# Mutating a minibinder against a Roseicella copper chaperone

The target is a copper chaperone from Roseicella, or possibly one domain of it.

Target sequence: MVRFKVGNMRCGGCARAVTAALRSVDPKAEVHVDLARREISVESWTSDDRLSHALRNAGFEGQRLAA

Starting binder: PSVAERIVRFLQRLLPGASERLIREEVRRLERRRRAYRELYARDPEYAFYAFAHEIHQAAVRAAGRELSDEEVARFDRWWEGFTEGDFLEFINQ

Predicted complex (target, then binder):
Amino acid sequence: MVRFKVGNMRCGGCARAVTAALRSVDPKAEVHVDLARREISVESWTSDDRLSHALRNAGFEGQRLAA
Amino acid sequence: PSVAERIVRFLQRLLPGASERLIREEVRRLERRRRAYRELYARDPEYAFYAFAHEIHQAAVRAAGRELSDEEVARFDRWWEGFTEGDFLEFINQ
Repeated sequence: MVRFKVGNMRCGGCARAVTAALRSVDPKAEVHVDLARREISVESWTSDDRLSHALRNAGFEGQRLAA
Repeated sequence: PSVAERIVRFLQRLLPGASERLIREEVRRLERRRRAYRELYARDPEYAFYAFAHEIHQAAVRAAGRELSDEEVARFDRWWEGFTEGDFLEFINQ
């Protein structure tokens, strides 16, 4: 499990876009969103770097948080 | 009214202090990306739809020149709930 701070994820549509972007890389990813904190938790076999890259490619500012 | 004009009117209501010129410029920027959204929709309809939501939100931020308040975000989310996939398809196929 990896956590990201996503500073420009402010709206419900933004959160759904983030979820869809991560699932395009790993269709089995489990994504949990906390909009109030602008944070996500991702359970995936995909590497942290690849998940971070997917967020950036989708236009989101993902900063990895400590576990 | 066109979907583009509906977006303009919504952004004006959301941001009463923002310049109408800037709001219309942001919507024209969305219009210029129609082909890109059509291509994205062909590959991943769900992502394309919500990526559009995010881009409208970012357009509001740029027109306001600041982050949106929590109240403004809540109003955006309520408006987006009424924005259908049919509205999206109408916009990108113009």

Every structure and binding effect described here is a computational prediction, and none is a measurement.

## Helix 3 at the cysteine pair, and sites off the interface

The first design carries p.His57Asp. In the starting binder, which serves as the parent, His57 sits on helix 3 and rests against the target's Arg10, Cys11 and Cys14. The mutation is predicted to make the binder bind far worse. The model no longer places the binder on the target with confidence, so there are no new contacts to read. Aspartate might seem a natural partner for Arg10, but it is short and charged, and probably cannot cover the two cysteines as the flat histidine ring does. His57 stays.

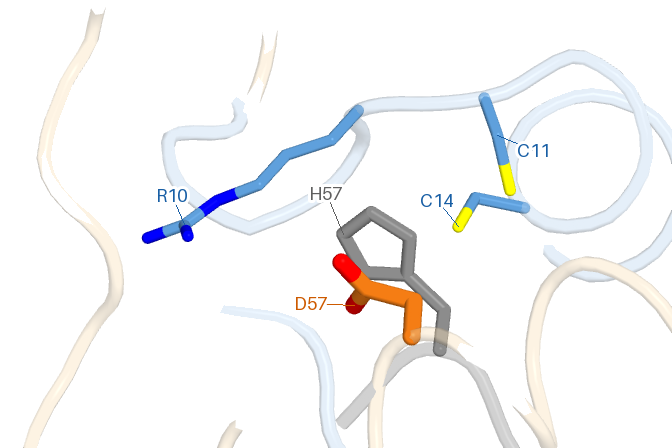
Close-up of p.His57Asp with the target's Arg10, Cys11 and Cys14, showing the old side chain in gray, the new one in orange and target residues in blue. Throughout, dashed lines are the polar contacts of just the one model drawn; the description keeps to bonds found in a majority of the models.

Next is p.Glu85Val on the binder's helix 5, where the glutamate has no consistent contact with the target. Relative to the parent, this design is predicted to bind about the same. Valine makes no lasting contact either, which suggests that the charge at this position matters little to the interface. The mutation is not kept.

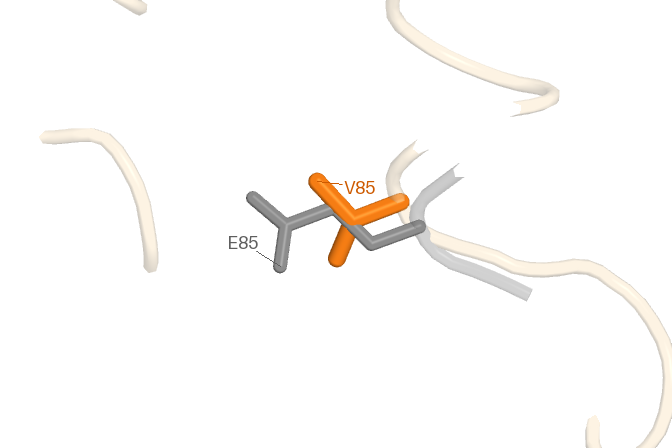
Close-up of p.Glu85Val, with no target residue near enough to be drawn.

The mutation p.Leu22Val shortens a hydrophobic side chain on helix 2 that also lies off the interface. Against the target, the variant performs on par with the parent in the prediction. Val22 likewise stays clear of the target, and the binder seems to tolerate the smaller residue. The starting sequence remains the parent.

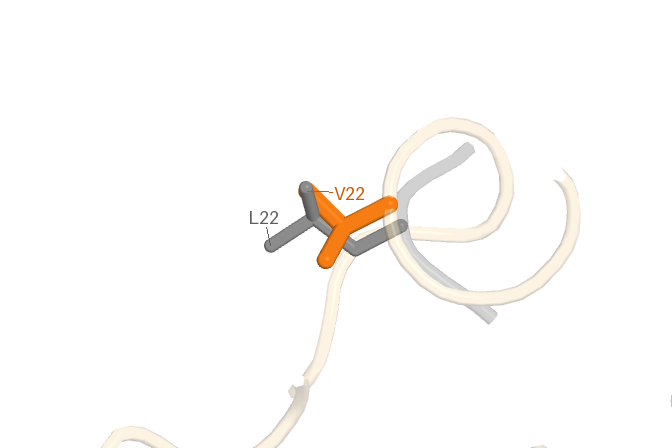
Close-up of p.Leu22Val, with no target residues in range.

## The face of helix 3

On helix 3, p.Ala51Lys replaces an alanine that only grazes the target's Ala17. The variant is predicted to bind the target better. Lys51 forms a hydrogen bond to the backbone of the target's Ala58, near the end of a helix. The likely reason for the gain is reach: lysine spans a gap that alanine cannot, and the carbonyl oxygens exposed at a helix end are good partners for its amino group. This design becomes the parent.

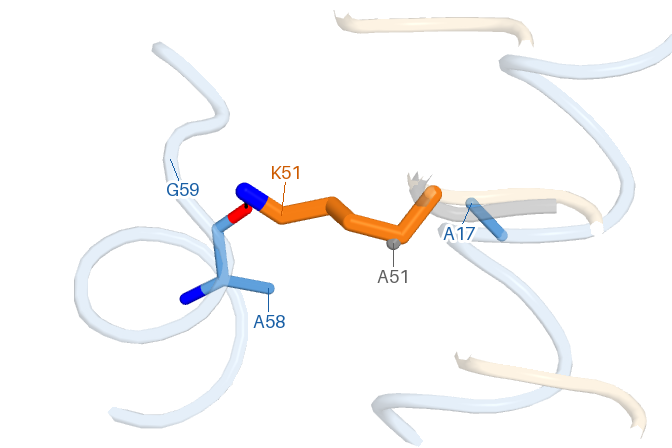
Close-up of p.Ala51Lys with the target's Ala17, Ala58 and Gly59.

Two residues along, p.Ala53Tyr puts an aromatic ring in place of a methyl group that lightly touches the target's Gly13. Introducing it lowers the predicted affinity sharply. No reliable bound arrangement emerges. Glycine has no side chain and lets a partner helix come very close, so a tyrosine here probably has too little room. The parent keeps Ala53.

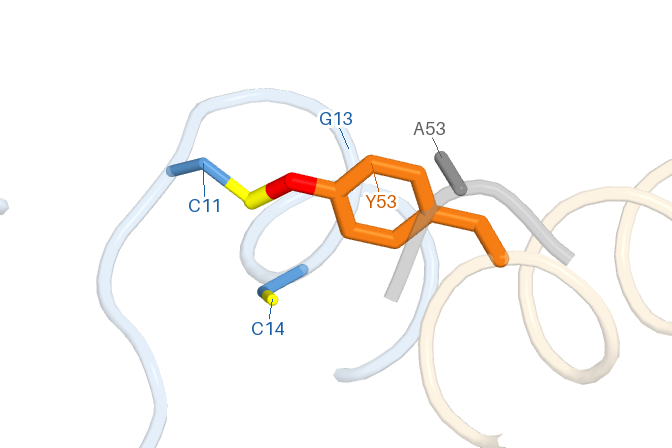
Close-up of p.Ala53Tyr with the target's Cys11, Gly13 and Cys14.

The next design carries p.Gln58Glu, also on helix 3, where the binder's glutamine just brushes the target's Asn8. This mutation makes the binder bind better in the model. Glu58 has the same faint contact with Asn8, so the contacts do not explain the gain. One possibility is that added negative charge suits a target surface bearing Arg10 and Arg38, although Glu58 forms no salt bridge with either. The parent now carries both Lys51 and Glu58.

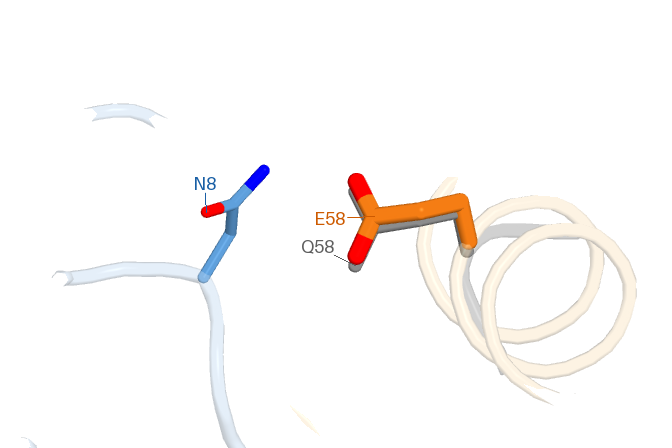
Close-up of p.Gln58Glu with the target's Asn8.

## Facing Cys11, Gly13 and Arg10

On the binder's helix 4, p.Phe76Met exchanges a phenylalanine that lies against the target's Cys11. Relative to the parent, the design is expected to bind far worse. Met76 keeps no stable contact with the target. Both side chains are hydrophobic, so shape is the likely difference: a rigid ring offers the cysteine a broad surface, whereas a thin, flexible chain can settle elsewhere. Phe76 is retained.

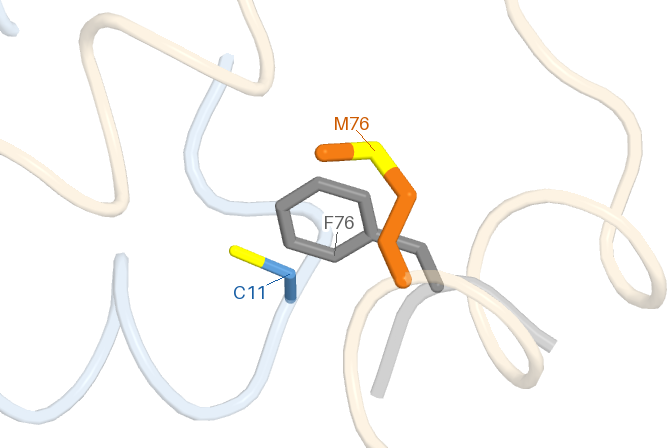
Close-up of p.Phe76Met with the target's Cys11.

Back on helix 3, p.Ala53Gly removes the methyl group that, in the current parent, sits against the target's Gly13. In the prediction, this variant performs worse than the parent. Gly53 has no persistent contact with the target. Losing the methyl probably leaves a small gap, and glycine also tends to destabilize helices. Together with the tyrosine result, this suggests a narrow range of acceptable sizes, and the alanine stays.

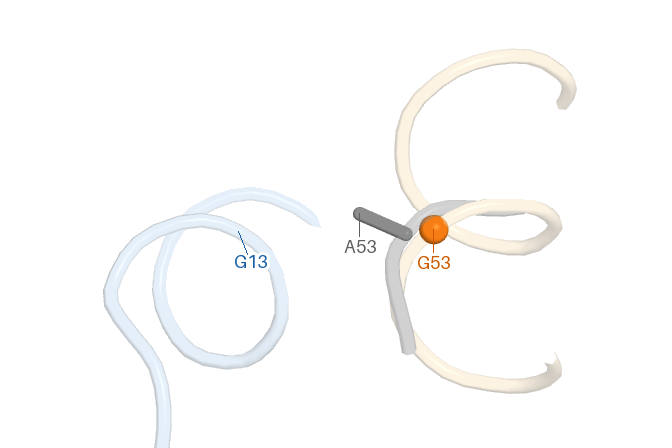
Close-up of p.Ala53Gly with the target's Gly13.

The mutation p.Leu68Lys falls in the loop between the binder's helices 3 and 4, where Leu68 hydrogen-bonds through its backbone to the target's Arg10. The variant is computed to bind the target far worse. Its position on the target becomes uncertain. Lysine has the same backbone atoms as leucine, so the effect is presumably indirect: the leucine side chain may hold the loop in shape, and a positive charge near Arg10 may add to the cost. The parent is unchanged.

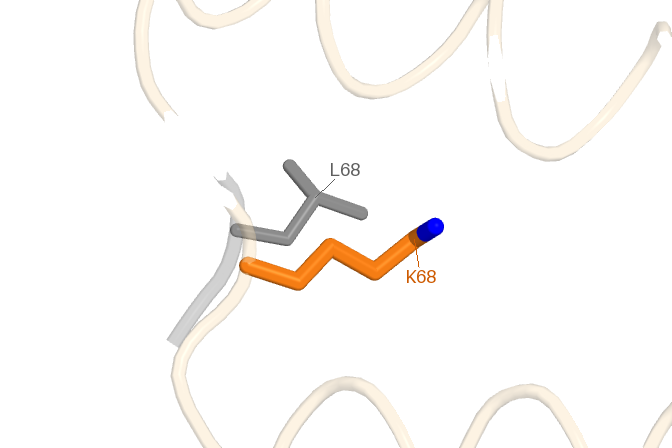
Close-up of p.Leu68Lys, with no target residue close enough to appear.

At the same position, p.Leu68Tyr gives a large, uncharged side chain to the residue whose backbone meets the target's Arg10. Introducing it greatly lowers the modelled affinity. Again the model finds no trustworthy complex. Charge repulsion cannot account for tyrosine, so an explanation that covers both substitutions is that the loop depends on the compact, nonpolar shape of leucine. Leu68 remains.

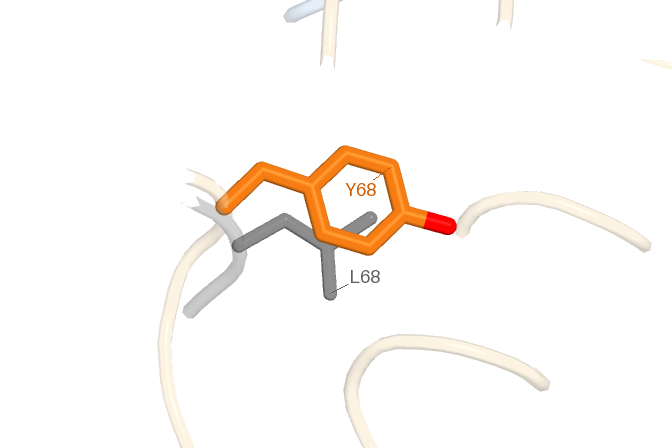
Close-up of p.Leu68Tyr, with no target residues in range.

With p.Ala53Leu, the binder's small contact on the target's Gly13 passes to a branched hydrophobic residue. The mutation is predicted to make the binder bind worse. Leu53 still leans on Gly13 and picks up no further partner, so its extra bulk probably strains the close approach of the two helices. Glycine, leucine and tyrosine all fall short of alanine here, and the parent keeps it.

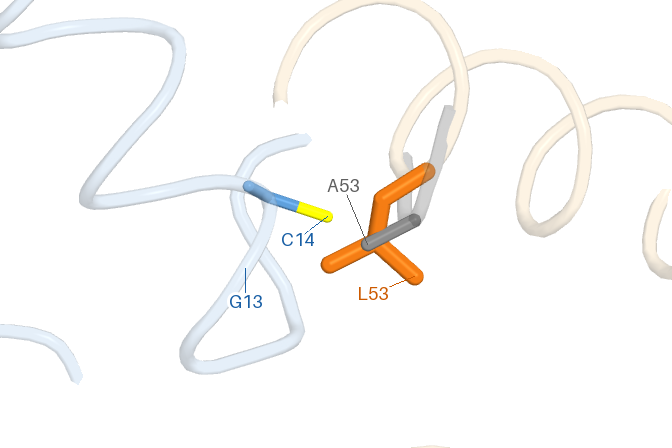
Close-up of p.Ala53Leu with the target's Gly13 and Cys14.

## The alanine patch, helix 2 and the Arg10 loop

Early in helix 3, p.Tyr47Leu replaces a tyrosine that covers the target's Ala20, Ala21 and Ala58. Relative to the parent, this design is predicted to bind better. Leu47 stays against Ala20 and Ala21 but gives up Ala58, so the gain does not come from touching more residues. Alanines make a shallow, nonpolar patch, and a compact aliphatic side chain may fit it more comfortably than a long ring with a hydroxyl group. Leu47 joins Lys51 and Glu58 in the new parent.

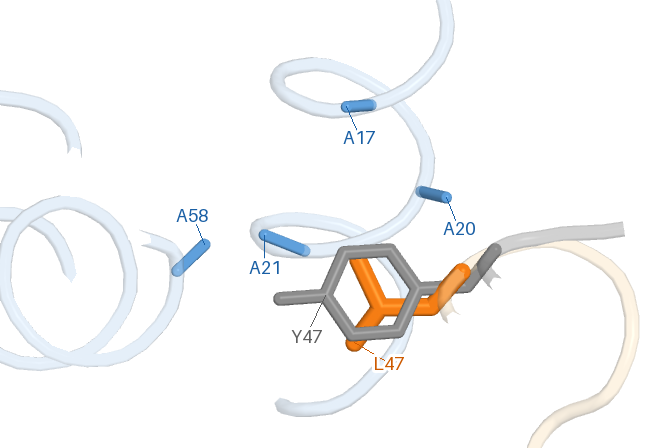
Close-up of p.Tyr47Leu with the target's Ala17, Ala20, Ala21 and Ala58.

On helix 2, p.Glu31Gln removes the charge from a binder residue that has no regular contact with the target. The variant's computed binding is on par with the parent's. Gln31 also stays off the interface, and a change this conservative probably leaves the helix much as it is. The mutation is not carried forward.

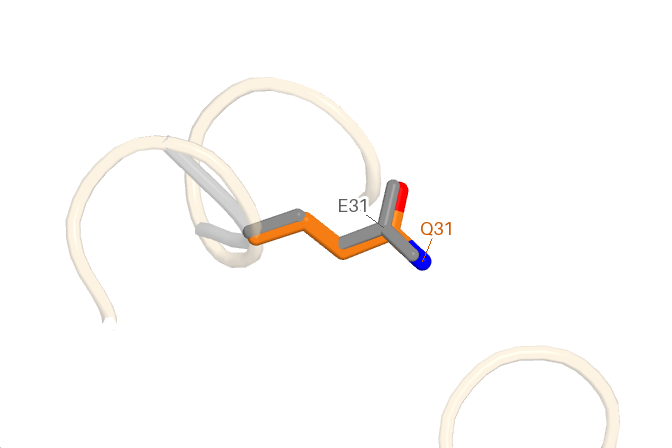
Close-up of p.Glu31Gln, with no target residue near enough to be drawn.

The mutation p.Leu68Lys now returns on the parent that carries Leu47, where the backbone of Leu68 still bonds to the target's Arg10. The variant is predicted to bind far worse. This time Lys68 preserves the backbone hydrogen bond, and elsewhere the binder's Glu46 comes to rest on the target's Ala20. These contacts do not explain the loss. The result fits the earlier inference that the leucine side chain matters in its own right, perhaps by supporting the loop. Leu68 stays.

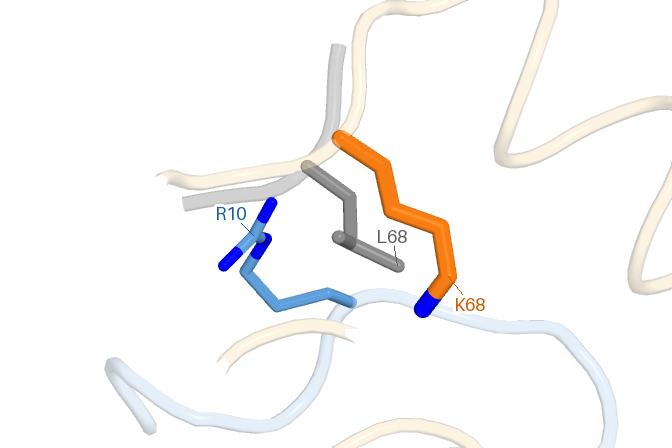
Close-up of p.Leu68Lys with the target's Arg10.

Next, p.Leu47Asn places a polar residue of roughly similar shape where the binder's leucine meets the target's Ala20 and Ala21. Introducing it lowers the expected affinity by a large margin. Asn47 keeps Ala20 but loses Ala21, and the binder's Lys51 no longer lies against the target's Ala58. Alanine side chains offer an amide no hydrogen-bond partners, so this end of helix 3 probably sits less snugly. Being smaller than tyrosine is apparently not enough, and the side chain seems to need to be nonpolar too. The parent keeps Leu47.

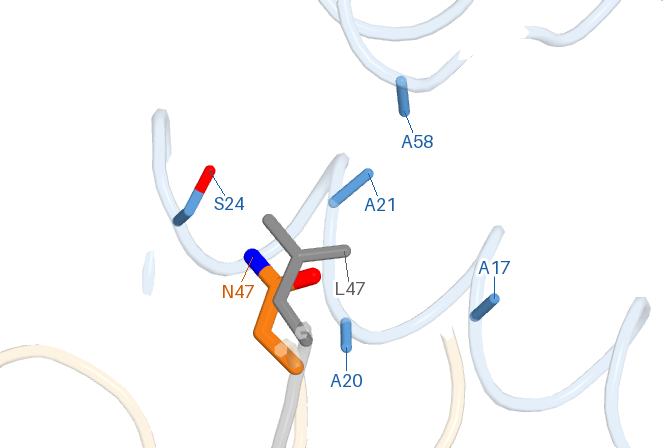
Close-up of p.Leu47Asn with the target's Ala17, Ala20, Ala21, Ser24 and Ala58.

The mutation p.Ser69Gly strips the side chain from the loop residue after Leu68, a serine in only glancing contact with the target's Arg10. In the model, the binder binds no differently. Gly69 has the same marginal contact, which suggests that the serine side chain contributes little, unlike that of its neighbor. The parent stays as it is.

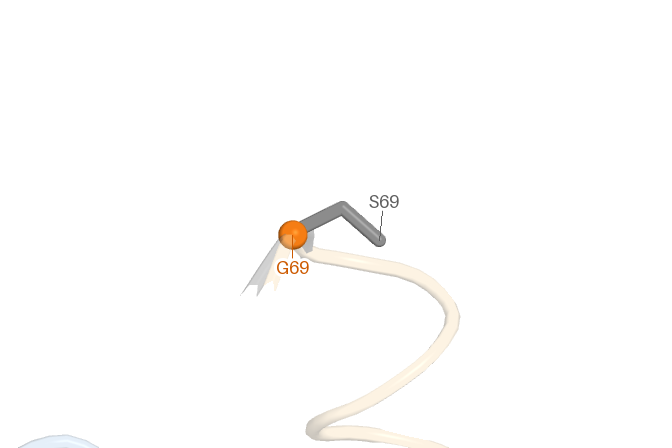
Close-up of p.Ser69Gly, with no target residues drawn.

## The resulting complex

The best design carries p.Tyr47Leu, p.Ala51Lys and p.Gln58Glu, all on helix 3. It is predicted to bind far better than the starting binder, and its interface is modelled with confidence.

Best design: PSVAERIVRFLQRLLPGASERLIREEVRRLERRRRAYRELYARDPELAFYKFAHEIHEAAVRAAGRELSDEEVARFDRWWEGFTEGDFLEFINQ

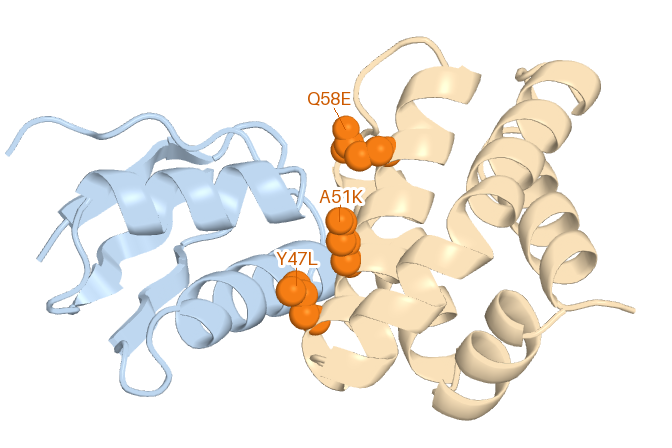
The whole complex, with the target in pale blue, the binder in pale orange and the side chains that differ from the start as orange spheres.

## What this target wants

The predictions favor close, well-shaped packing around the target's Cys11, Gly13 and Cys14. The binder's His57 covers both cysteines, Phe76 meets Cys11, and Ala53 fits against Gly13. They favor keeping both rings and the alanine, and avoiding aspartate at 57, methionine at 76, and either glycine or bulky residues at 53.

Toward the start of helix 3, the predictions favor a compact hydrophobic residue at 47, over the target's Ala20 and Ala21, with leucine ahead of tyrosine and far ahead of asparagine. Position 51 suits a long hydrogen-bond donor: in the best design, Lys51 lies on the target's Ala58 and bonds to the backbone of its Asn57. Glutamate is preferred to glutamine at binder position 58, for reasons the contacts leave open. In the loop, the predictions favor Leu68, whose backbone bonds to the target's Arg10, and strongly disfavor lysine or tyrosine there.

Other binder residues support the modelled interface, but no design tests them. Glu46, Glu67 and Asp70 supply negative charge to the target's Arg16, Arg10 and Arg38. Tyr50 lies across the target's Gly13, Arg16 and Ala17, and His54 sits against its Asn8, Cys14 and Phe60. Val73 and Asp77 help enclose Cys11, with Asp77 also bonding to the backbone of the target's Gly12. The mutations tried at binder positions 22, 31, 69 and 85 leave predicted binding about the same, so the predictions favor putting effort into the residues that meet the cysteine pair, its neighboring arginines and the alanine patch.